Student: The target is a bacterial SET domain-containing protein-lysine N-methyltransferase: MSNRFYPEEMPTYEYEPTKDKFAIKFVDDGVGQGVVTLVPFKKGDIIFRFTGFFSSEITQFTLRVNDHLHLHDPFFMGKVLHSCDPNASVDMQTRTFTAIKDIEPGEFVTMDYAQTEERLFKPFYCSCGAPNCRGYITGYGELELVGHKNGKANHEA

The starting nanobody, numbered sequentially, is: QVQLQESGGGLVQAGGSLRLSCAASGTLSNFILLGWYRQAPGKEREFVATITRGGGIYYADSVKGRFTISRDNAKNTVYLQMNSLKPEDTAVYYCAVILEDEEDPLAVEDYWGQGTQVTVSS

Predicted structure:
Amino acid sequence: MSNRFYPEEMPTYEYEPTKDKFAIKFVDDGVGQGVVTLVPFKKGDIIFRFTGFFSSEITQFTLRVNDHLHLHDPFFMGKVLHSCDPNASVDMQTRTFTAIKDIEPGEFVTMDYAQTEERLFKPFYCSCGAPNCRGYITGYGELELVGHKNGKANHEA
Amino acid sequence: QVQLQESGGGLVQAGGSLRLSCAASGTLSNFILLGWYRQAPGKEREFVATITRGGGIYYADSVKGRFTISRDNAKNTVYLQMNSLKPEDTAVYYCAVILEDEEDPLAVEDYWGQGTQVTVSS
Repeated sequence: MSNRFYPEEMPTYEYEPTKDKFAIKFVDDGVGQGVVTLVPFKKGDIIFRFTGFFSSEITQFTLRVNDHLHLHDPFFMGKVLHSCDPNASVDMQTRTFTAIKDIEPGEFVTMDYAQTEERLFKPFYCSCGAPNCRGYITGYGELELVGHKNGKANHEA
Repeated sequence: QVQLQESGGGLVQAGGSLRLSCAASGTLSNFILLGWYRQAPGKEREFVATITRGGGIYYADSVKGRFTISRDNAKNTVYLQMNSLKPEDTAVYYCAVILEDEEDPLAVEDYWGQGTQVTVSS
């Protein structure tokens, strides 16, 4: 059995996620899958680096590169869950997730989708449980539209 | 399905030692993470010591050098040896495991024991 999340034919690389350090865990039908760490990380640690293939379209497994280009990773990175109080940040230039607080074995790795995504594949109602939860999650270019359409629980200020 | 049962907790003086045991009612051969977590009154549950499926062993900073996790595959049991105990180690200690489903590797489940109380008096 392969220790990789990525297909065997893809080249290996430094900080690639492996099954010794991570697992994909089903959460529920509404949320889908998430990435769980099996090892601890300290704030500032590189969690993993990711790869994928370029796409002109947004999918549920893409992160934005620029206005016309996205990186599609249905194997690992695209399954990282959203949190309004995330434990990781992503740098799309280096394709690196970095811990922004200590992460314990058994926790989901989380990011704030609004920090990278101008538009989401599908905006959704968040269940992250954070005290600062924004409720309805969109891309950063969609906040004013949500505020006008919703009229309730608006955090656009 | 797995049931986990902790034992070995109790009252001990600061500087003392305890050995916790966690017996599993089912196979752990398909584990991806197993180990110990603890929760002190009024605090969030925190990790103490874990073993990964690749054999990696990890400790919380607060227990490194004092606690040792181990397992006995033949007895289907995981242990936590706790030495040089301090009052701040007082908590309910939980055994936990994440298992892969035998038929669907993407279907993983968490199992937790009921917990055992450890109280360290000054």

Tutor: Every structure and binding effect here is inferred by computation, not observed.

Student: Would glutamate in place of the binder's Leu33, aspartate in place of Thr52 and isoleucine in place of Leu106 hurt its grip?

Tutor: Yes, predicted binding weakens greatly. Leu33 in CDR1 and Thr52 in CDR2 originally pack against target Leu38, with Leu33 also covering Pro105. Charges probably suit that nonpolar patch poorly. The nanobody docks differently: Asp52 has no steady partner, Glu33 hydrogen-bonds to target Asn66 and His68, and CDR3's Ile106 meets target Tyr13 and Arg49. The starting design remains the template.

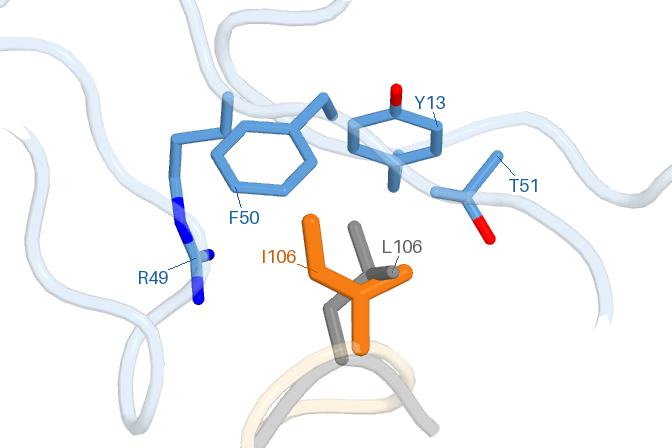
Isoleucine (orange) in place of Leu106 (gray), with the old binder laid onto the new pose, near target Tyr13 and Arg49 (blue). The close-ups each come from a single predicted structure, whose polar contacts are dashed; the text follows the consensus of the predictions, so the two can differ.

Student: Is lysine in place of Gly54, with glutamine in place of Ile98, deleterious?

Tutor: Yes, strongly deleterious in the prediction, with no reliable pose. Gly54 only grazes target Asp20, and Ile98 target Val36 and Gly106, so these faint contacts leave the loss unexplained.

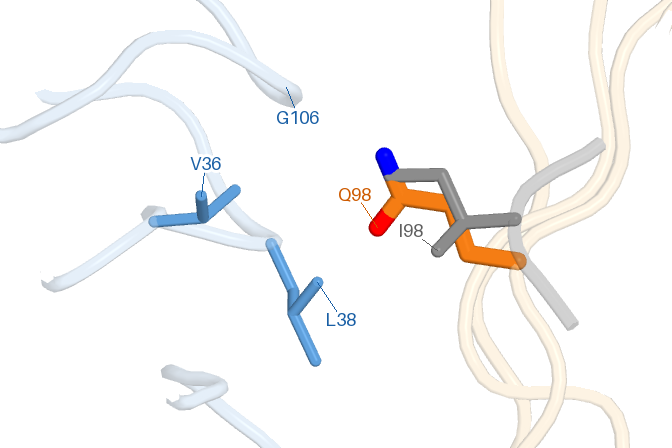
Glutamine in place of Ile98, with target Val36, Leu38 and Gly106.

Student: Does leucine in place of Ile98, with arginine in place of Glu109, make the binder stickier?

Tutor: Yes, it is predicted to be stickier. Leu98 still touches only lightly, but Arg109 packs against target Phe26, whereas glutamate had no steady partner. The pose shifts, and Val108 in CDR3 gains backbone hydrogen bonds to target Ile24 and Phe26, like a neighboring strand. Framework Glu46 also leaves the like-charged target Glu104. These gains seem to outweigh lost contacts, including Arg53's hydrogen bond to target Lys19. This candidate becomes the template, though neither replacement can take sole credit.

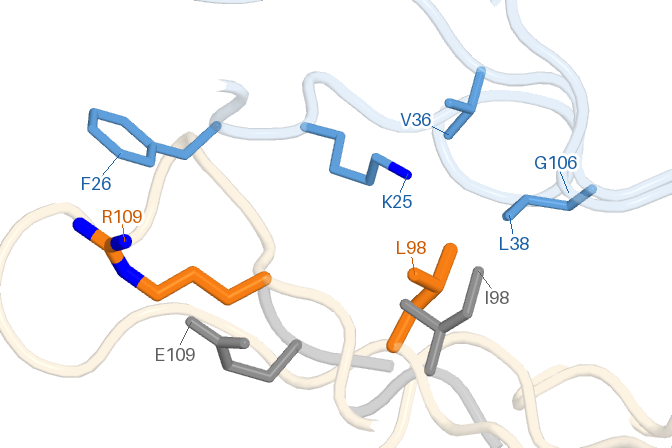
Leucine in place of Ile98 and arginine in place of Glu109, with target Lys25, Phe26 and Val36.

Student: Could tyrosine in place of Leu33, tryptophan in place of Thr50 and phenylalanine in place of Tyr58 give a tighter hold?

Tutor: No, the expected hold is far looser, and the pose uncertain. In the template these residues rest on target Leu38, Pro105 and the Val39–Pro40 pair, respectively. Bulky rings at 33 and 50 may crowd that surface.

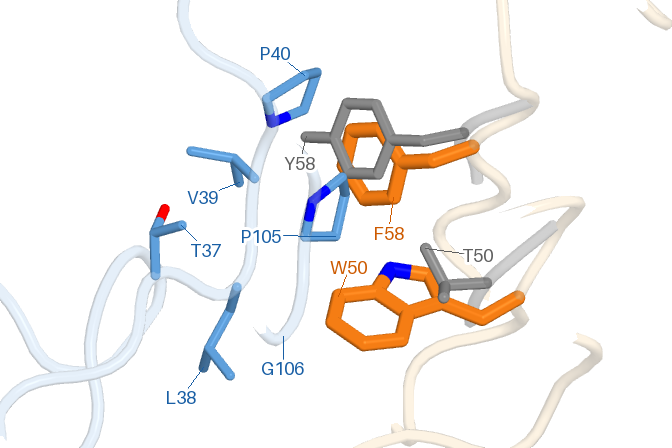
Phenylalanine in place of Tyr58 and tryptophan in place of Thr50, with target Val39, Pro40 and Pro105.

Student: Would glutamate in place of Leu33, with lysine in place of Arg109, hurt the grip?

Tutor: Yes, modelled binding weakens greatly, and no dependable pose emerges. Glutamate again brings charge to a residue that covers target Leu38. Lysine stays positive but lacks arginine's flat end, which may suit target Phe26.

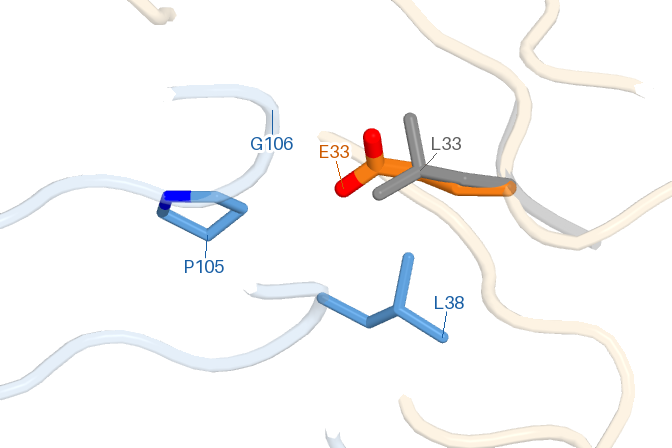
Glutamate in place of Leu33, laid onto the template's pose, with target Leu38 and Pro105.

Student: Is phenylalanine in place of Leu106, with glutamate in place of Asp110, deleterious?

Tutor: Yes, it is predicted to be very deleterious. Phe106 packs against target Ile24, which leucine only brushed, and Glu110 keeps the salt bridge to target Lys25. However, Val108 loses its backbone bond to Ile24, and Thr50 leaves target Pro105. The larger side chains may push CDR3 out of alignment.

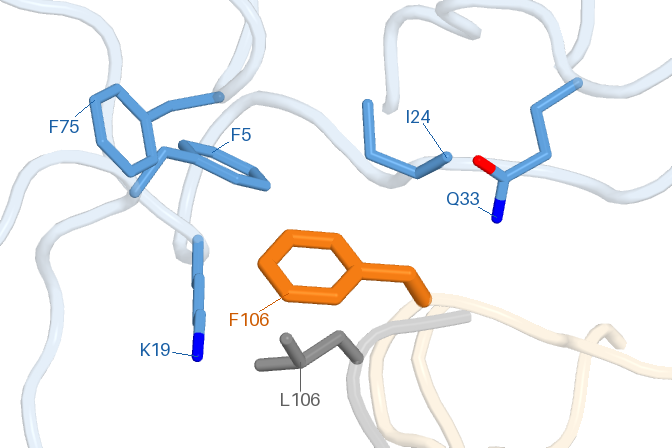
Phenylalanine in place of Leu106, with target Lys19, Ile24 and Gln33.

Student: Do alanine in place of Tyr58, tyrosine in place of Ala107 and leucine in place of Arg109 make it stickier?

Tutor: No, it is computed to be much less sticky. Ala58 keeps target Pro40 but loses Val39. Tyr107 reaches target Phe26, which Leu109 fails to hold. Both of Val108's backbone bonds disappear, and the new ring contact apparently cannot compensate.

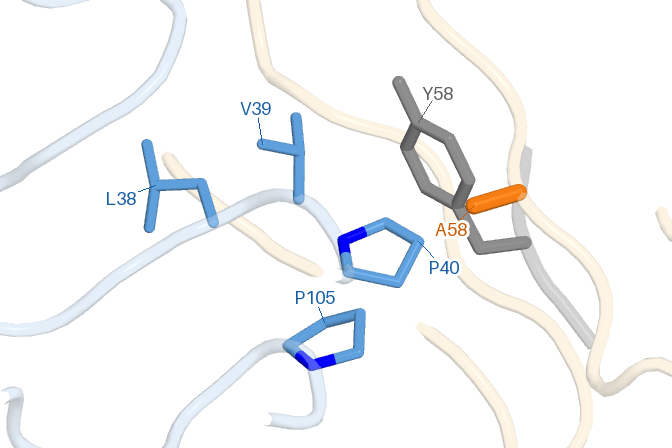
Alanine in place of Tyr58, with target Val39 and Pro40.

Student: Could valine in place of Ile32, lysine in place of Gly56 and leucine in place of Ala107 tighten the hold?

Tutor: Yes, the prediction is a tighter hold. Val32 preserves the packing on target Leu38, and position 56 still has no steady partner. Leu107 packs against target Ile24 and Gln33, which alanine hardly reached. That added nonpolar contact is the likeliest explanation, although it is not tested alone. All three replacements enter the template.

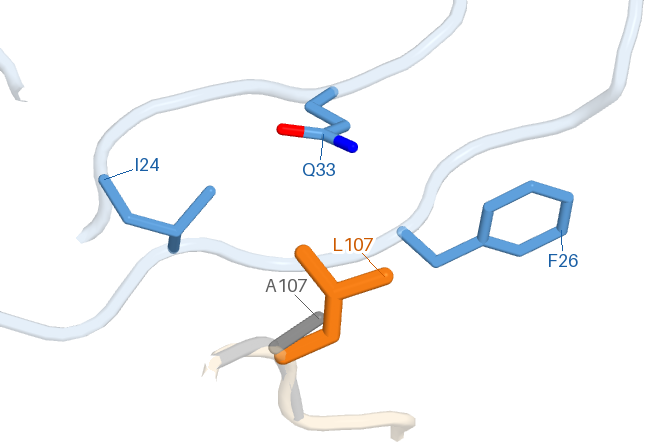
Leucine in place of Ala107, with target Ile24, Phe26 and Gln33.

Student: Would isoleucine in place of each of Leu106, Val108 and Asp110 hurt the grip?

Tutor: Yes, binding is expected to weaken greatly. Ile106 gains packing on target Ile24, but Ile110 cannot form aspartate's salt bridge with target Lys25. Position 108 loses its backbone bond to target Phe26, and Arg109 slips off that ring. Extra nonpolar bulk seems a poor substitute for these specific pairings.

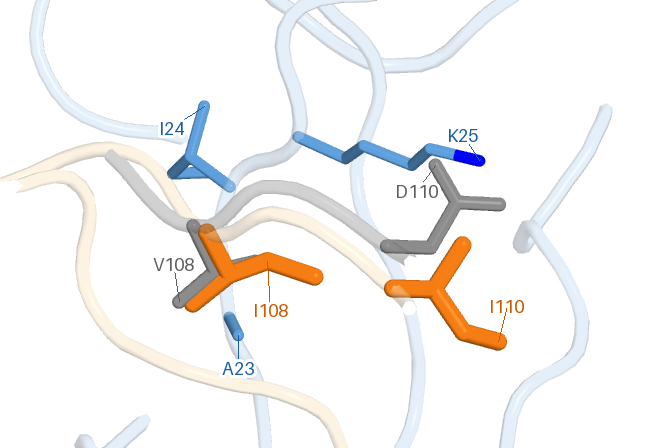
Isoleucine in place of Val108 and Asp110, with target Ala23, Ile24 and Lys25.

Student: Are leucine in place of Tyr58, proline in place of Leu98 and glutamine in place of Arg109 deleterious?

Tutor: Yes, severely so in the model, which finds no trustworthy pose. The candidate removes the tyrosine lying on target Val39 and Pro40 and the arginine on target Phe26. Proline might also distort the base of CDR3.

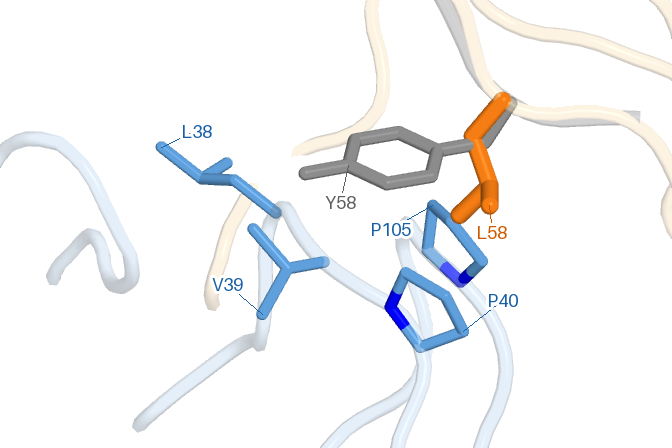
Leucine in place of Tyr58, laid onto the template's pose, with target Val39 and Pro40.

Student: Does glutamate in place of Thr50, with valine in place of Arg109, make it stickier?

Tutor: No, predicted stickiness falls sharply. Glu50 still touches target Pro105, but putting charge against that nonpolar ring may be costly. Val109 loses target Phe26, perhaps for lack of reach.

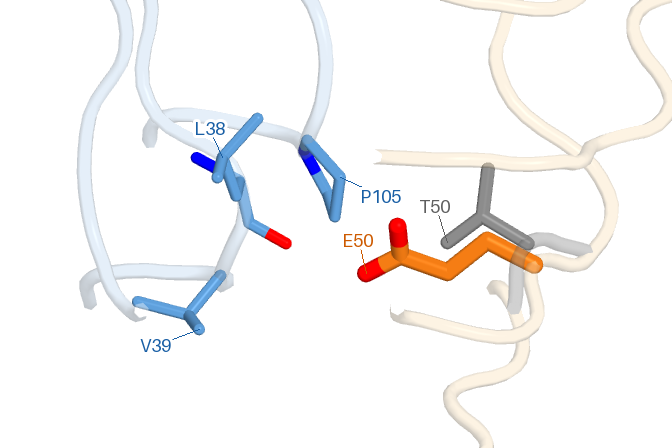
Glutamate in place of Thr50, with target Leu38, Val39 and Pro105.

Student: Could leucine in place of Tyr58, lysine in place of Leu106 and proline in place of Leu107 give a tighter hold?

Tutor: No, the computed hold is looser. Leu58 retains target Pro40 without Val39, Lys106 makes only faint contact, and Pro107 merely skims target Ile24 and Gln33. Thinner packing at both patches plausibly explains the decline.

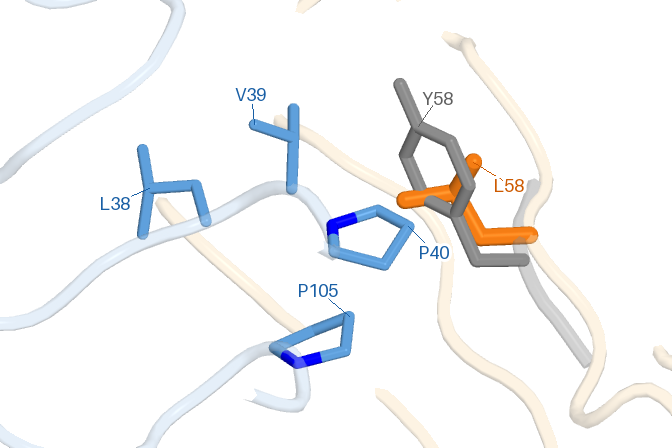
Leucine in place of Tyr58, with target Leu38, Val39 and Pro40.

Student: Would leucine in place of Val108, with serine in place of Asp110, hurt the grip?

Tutor: Yes, it should weaken predicted binding. Ser110 reduces the salt bridge with target Lys25 to a hydrogen bond. Leu108 loses target Ala23 and both backbone bonds, while neighboring Leu107 and Arg109 lose their packing. Valine's compact, branched shape favors extended backbones and may fit better here.

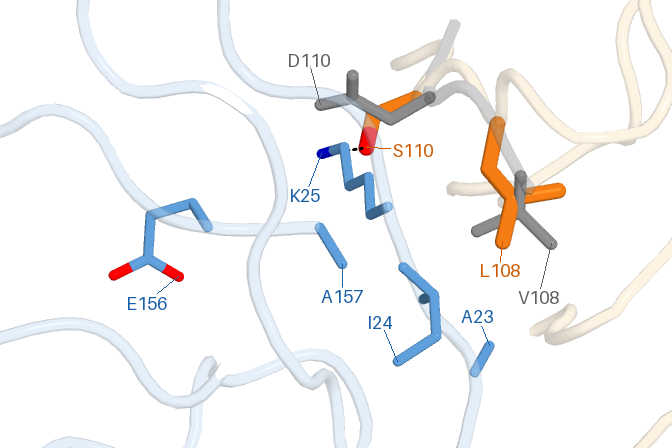
Leucine in place of Val108 and serine in place of Asp110, with target Ala23, Ile24 and Lys25.

Student: Are glutamate in place of Leu33, tryptophan in place of Leu107 and isoleucine in place of Arg109 deleterious?

Tutor: Yes, the predicted damage is large, and the docking is unresolved. Leucine's cover over target Leu38 and Pro105 goes, as does arginine's over target Phe26. Tryptophan may also be too large beside target Ile24 and Gln33.

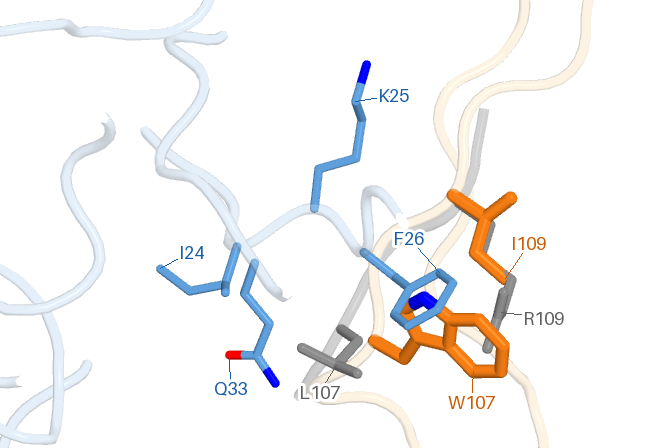
Tryptophan in place of Leu107 and isoleucine in place of Arg109, laid onto the template's pose, with target Ile24, Phe26 and Gln33.

Student: Does glycine in place of Thr52, with asparagine in place of Leu98, make it stickier?

Tutor: No, it is modelled as less sticky. Gly52 gives up a light touch on target Leu38. Asn98 still grazes target Val36 but no longer Lys25 or Leu38. Such small losses explain the result only partly.

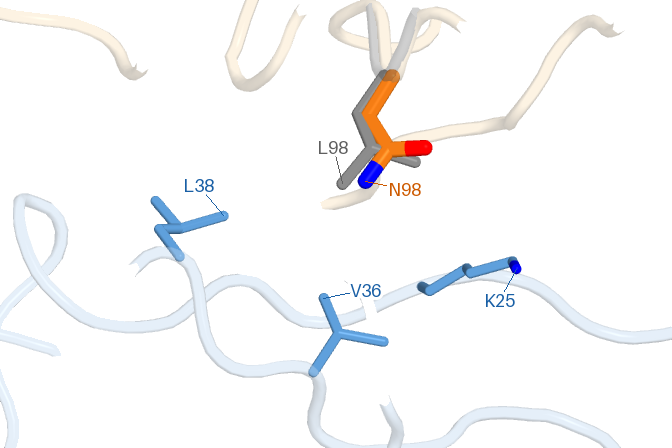
Asparagine in place of Leu98, with target Lys25, Val36 and Leu38.

Student: Could glycine in place of both Leu33 and Tyr58 tighten the hold?

Tutor: No, the expected hold is far looser. Without side chains, position 33 loses target Leu38 and Pro105, position 58 loses target Val39 and Pro40, and the pose shifts.

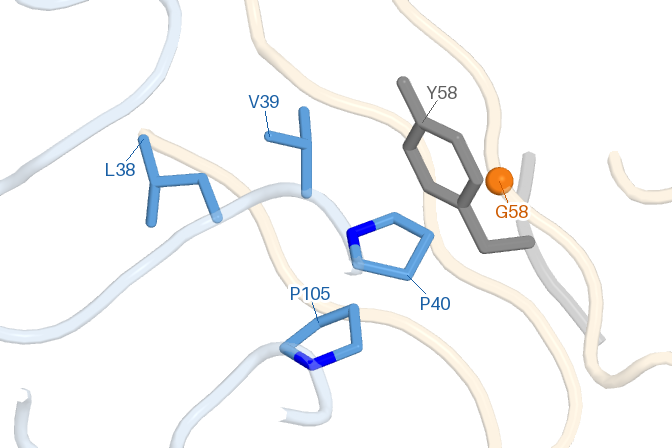
Glycine in place of Tyr58, with target Leu38, Val39, Pro40 and Pro105.

Student: Which design comes out best?

Tutor: The template carrying Val32, Lys56, Leu98, Leu107 and Arg109. Its modelled interface is confident, and it is predicted to bind far better than the start: QVQLQESGGGLVQAGGSLRLSCAASGTLSNFVLLGWYRQAPGKEREFVATITRGGKIYYADSVKGRFTISRDNAKNTVYLQMNSLKPEDTAVYYCAVLLEDEEDPLLVRDYWGQGTQVTVSS

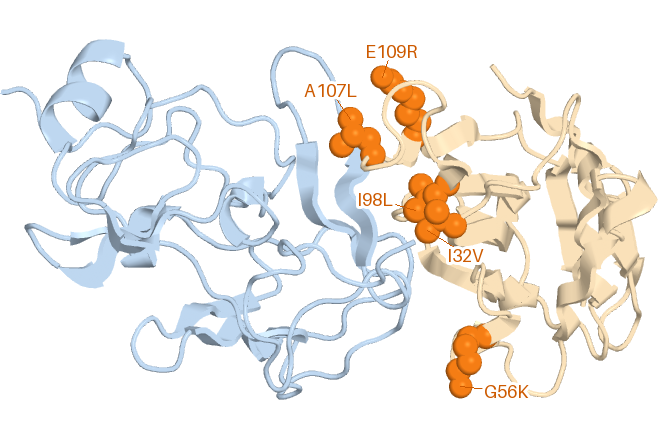
The final complex, target pale blue and binder pale orange, with side chains that differ from the start as orange spheres.

Student: What does this target want from a binder?

Tutor: The predictions favor two contact areas. Against the target strand from Ala23 to Phe26, they favor binder Val108 pairing backbone to backbone, a medium nonpolar Leu107 on Ile24 and Gln33, Arg109 on Phe26, and a short, acidic Asp110 at Lys25.

Over the target loops carrying Leu38 to Pro40 and Pro105, they favor nonpolar Val32 and Leu33, small Thr50 and broad Tyr58. The binder's framework helps too: Phe47 packs on target Glu104 and Pro105, Tyr37 hydrogen-bonds to Pro105's backbone, and Asp61 pairs with target Lys42.

The predictions disfavor candidates that put charge or large rings at 33 or 50, shrink 58, replace Arg109 or Asp110, or disturb Val108's backbone pairing. Because the replacements come in groups, each individual preference remains an inference.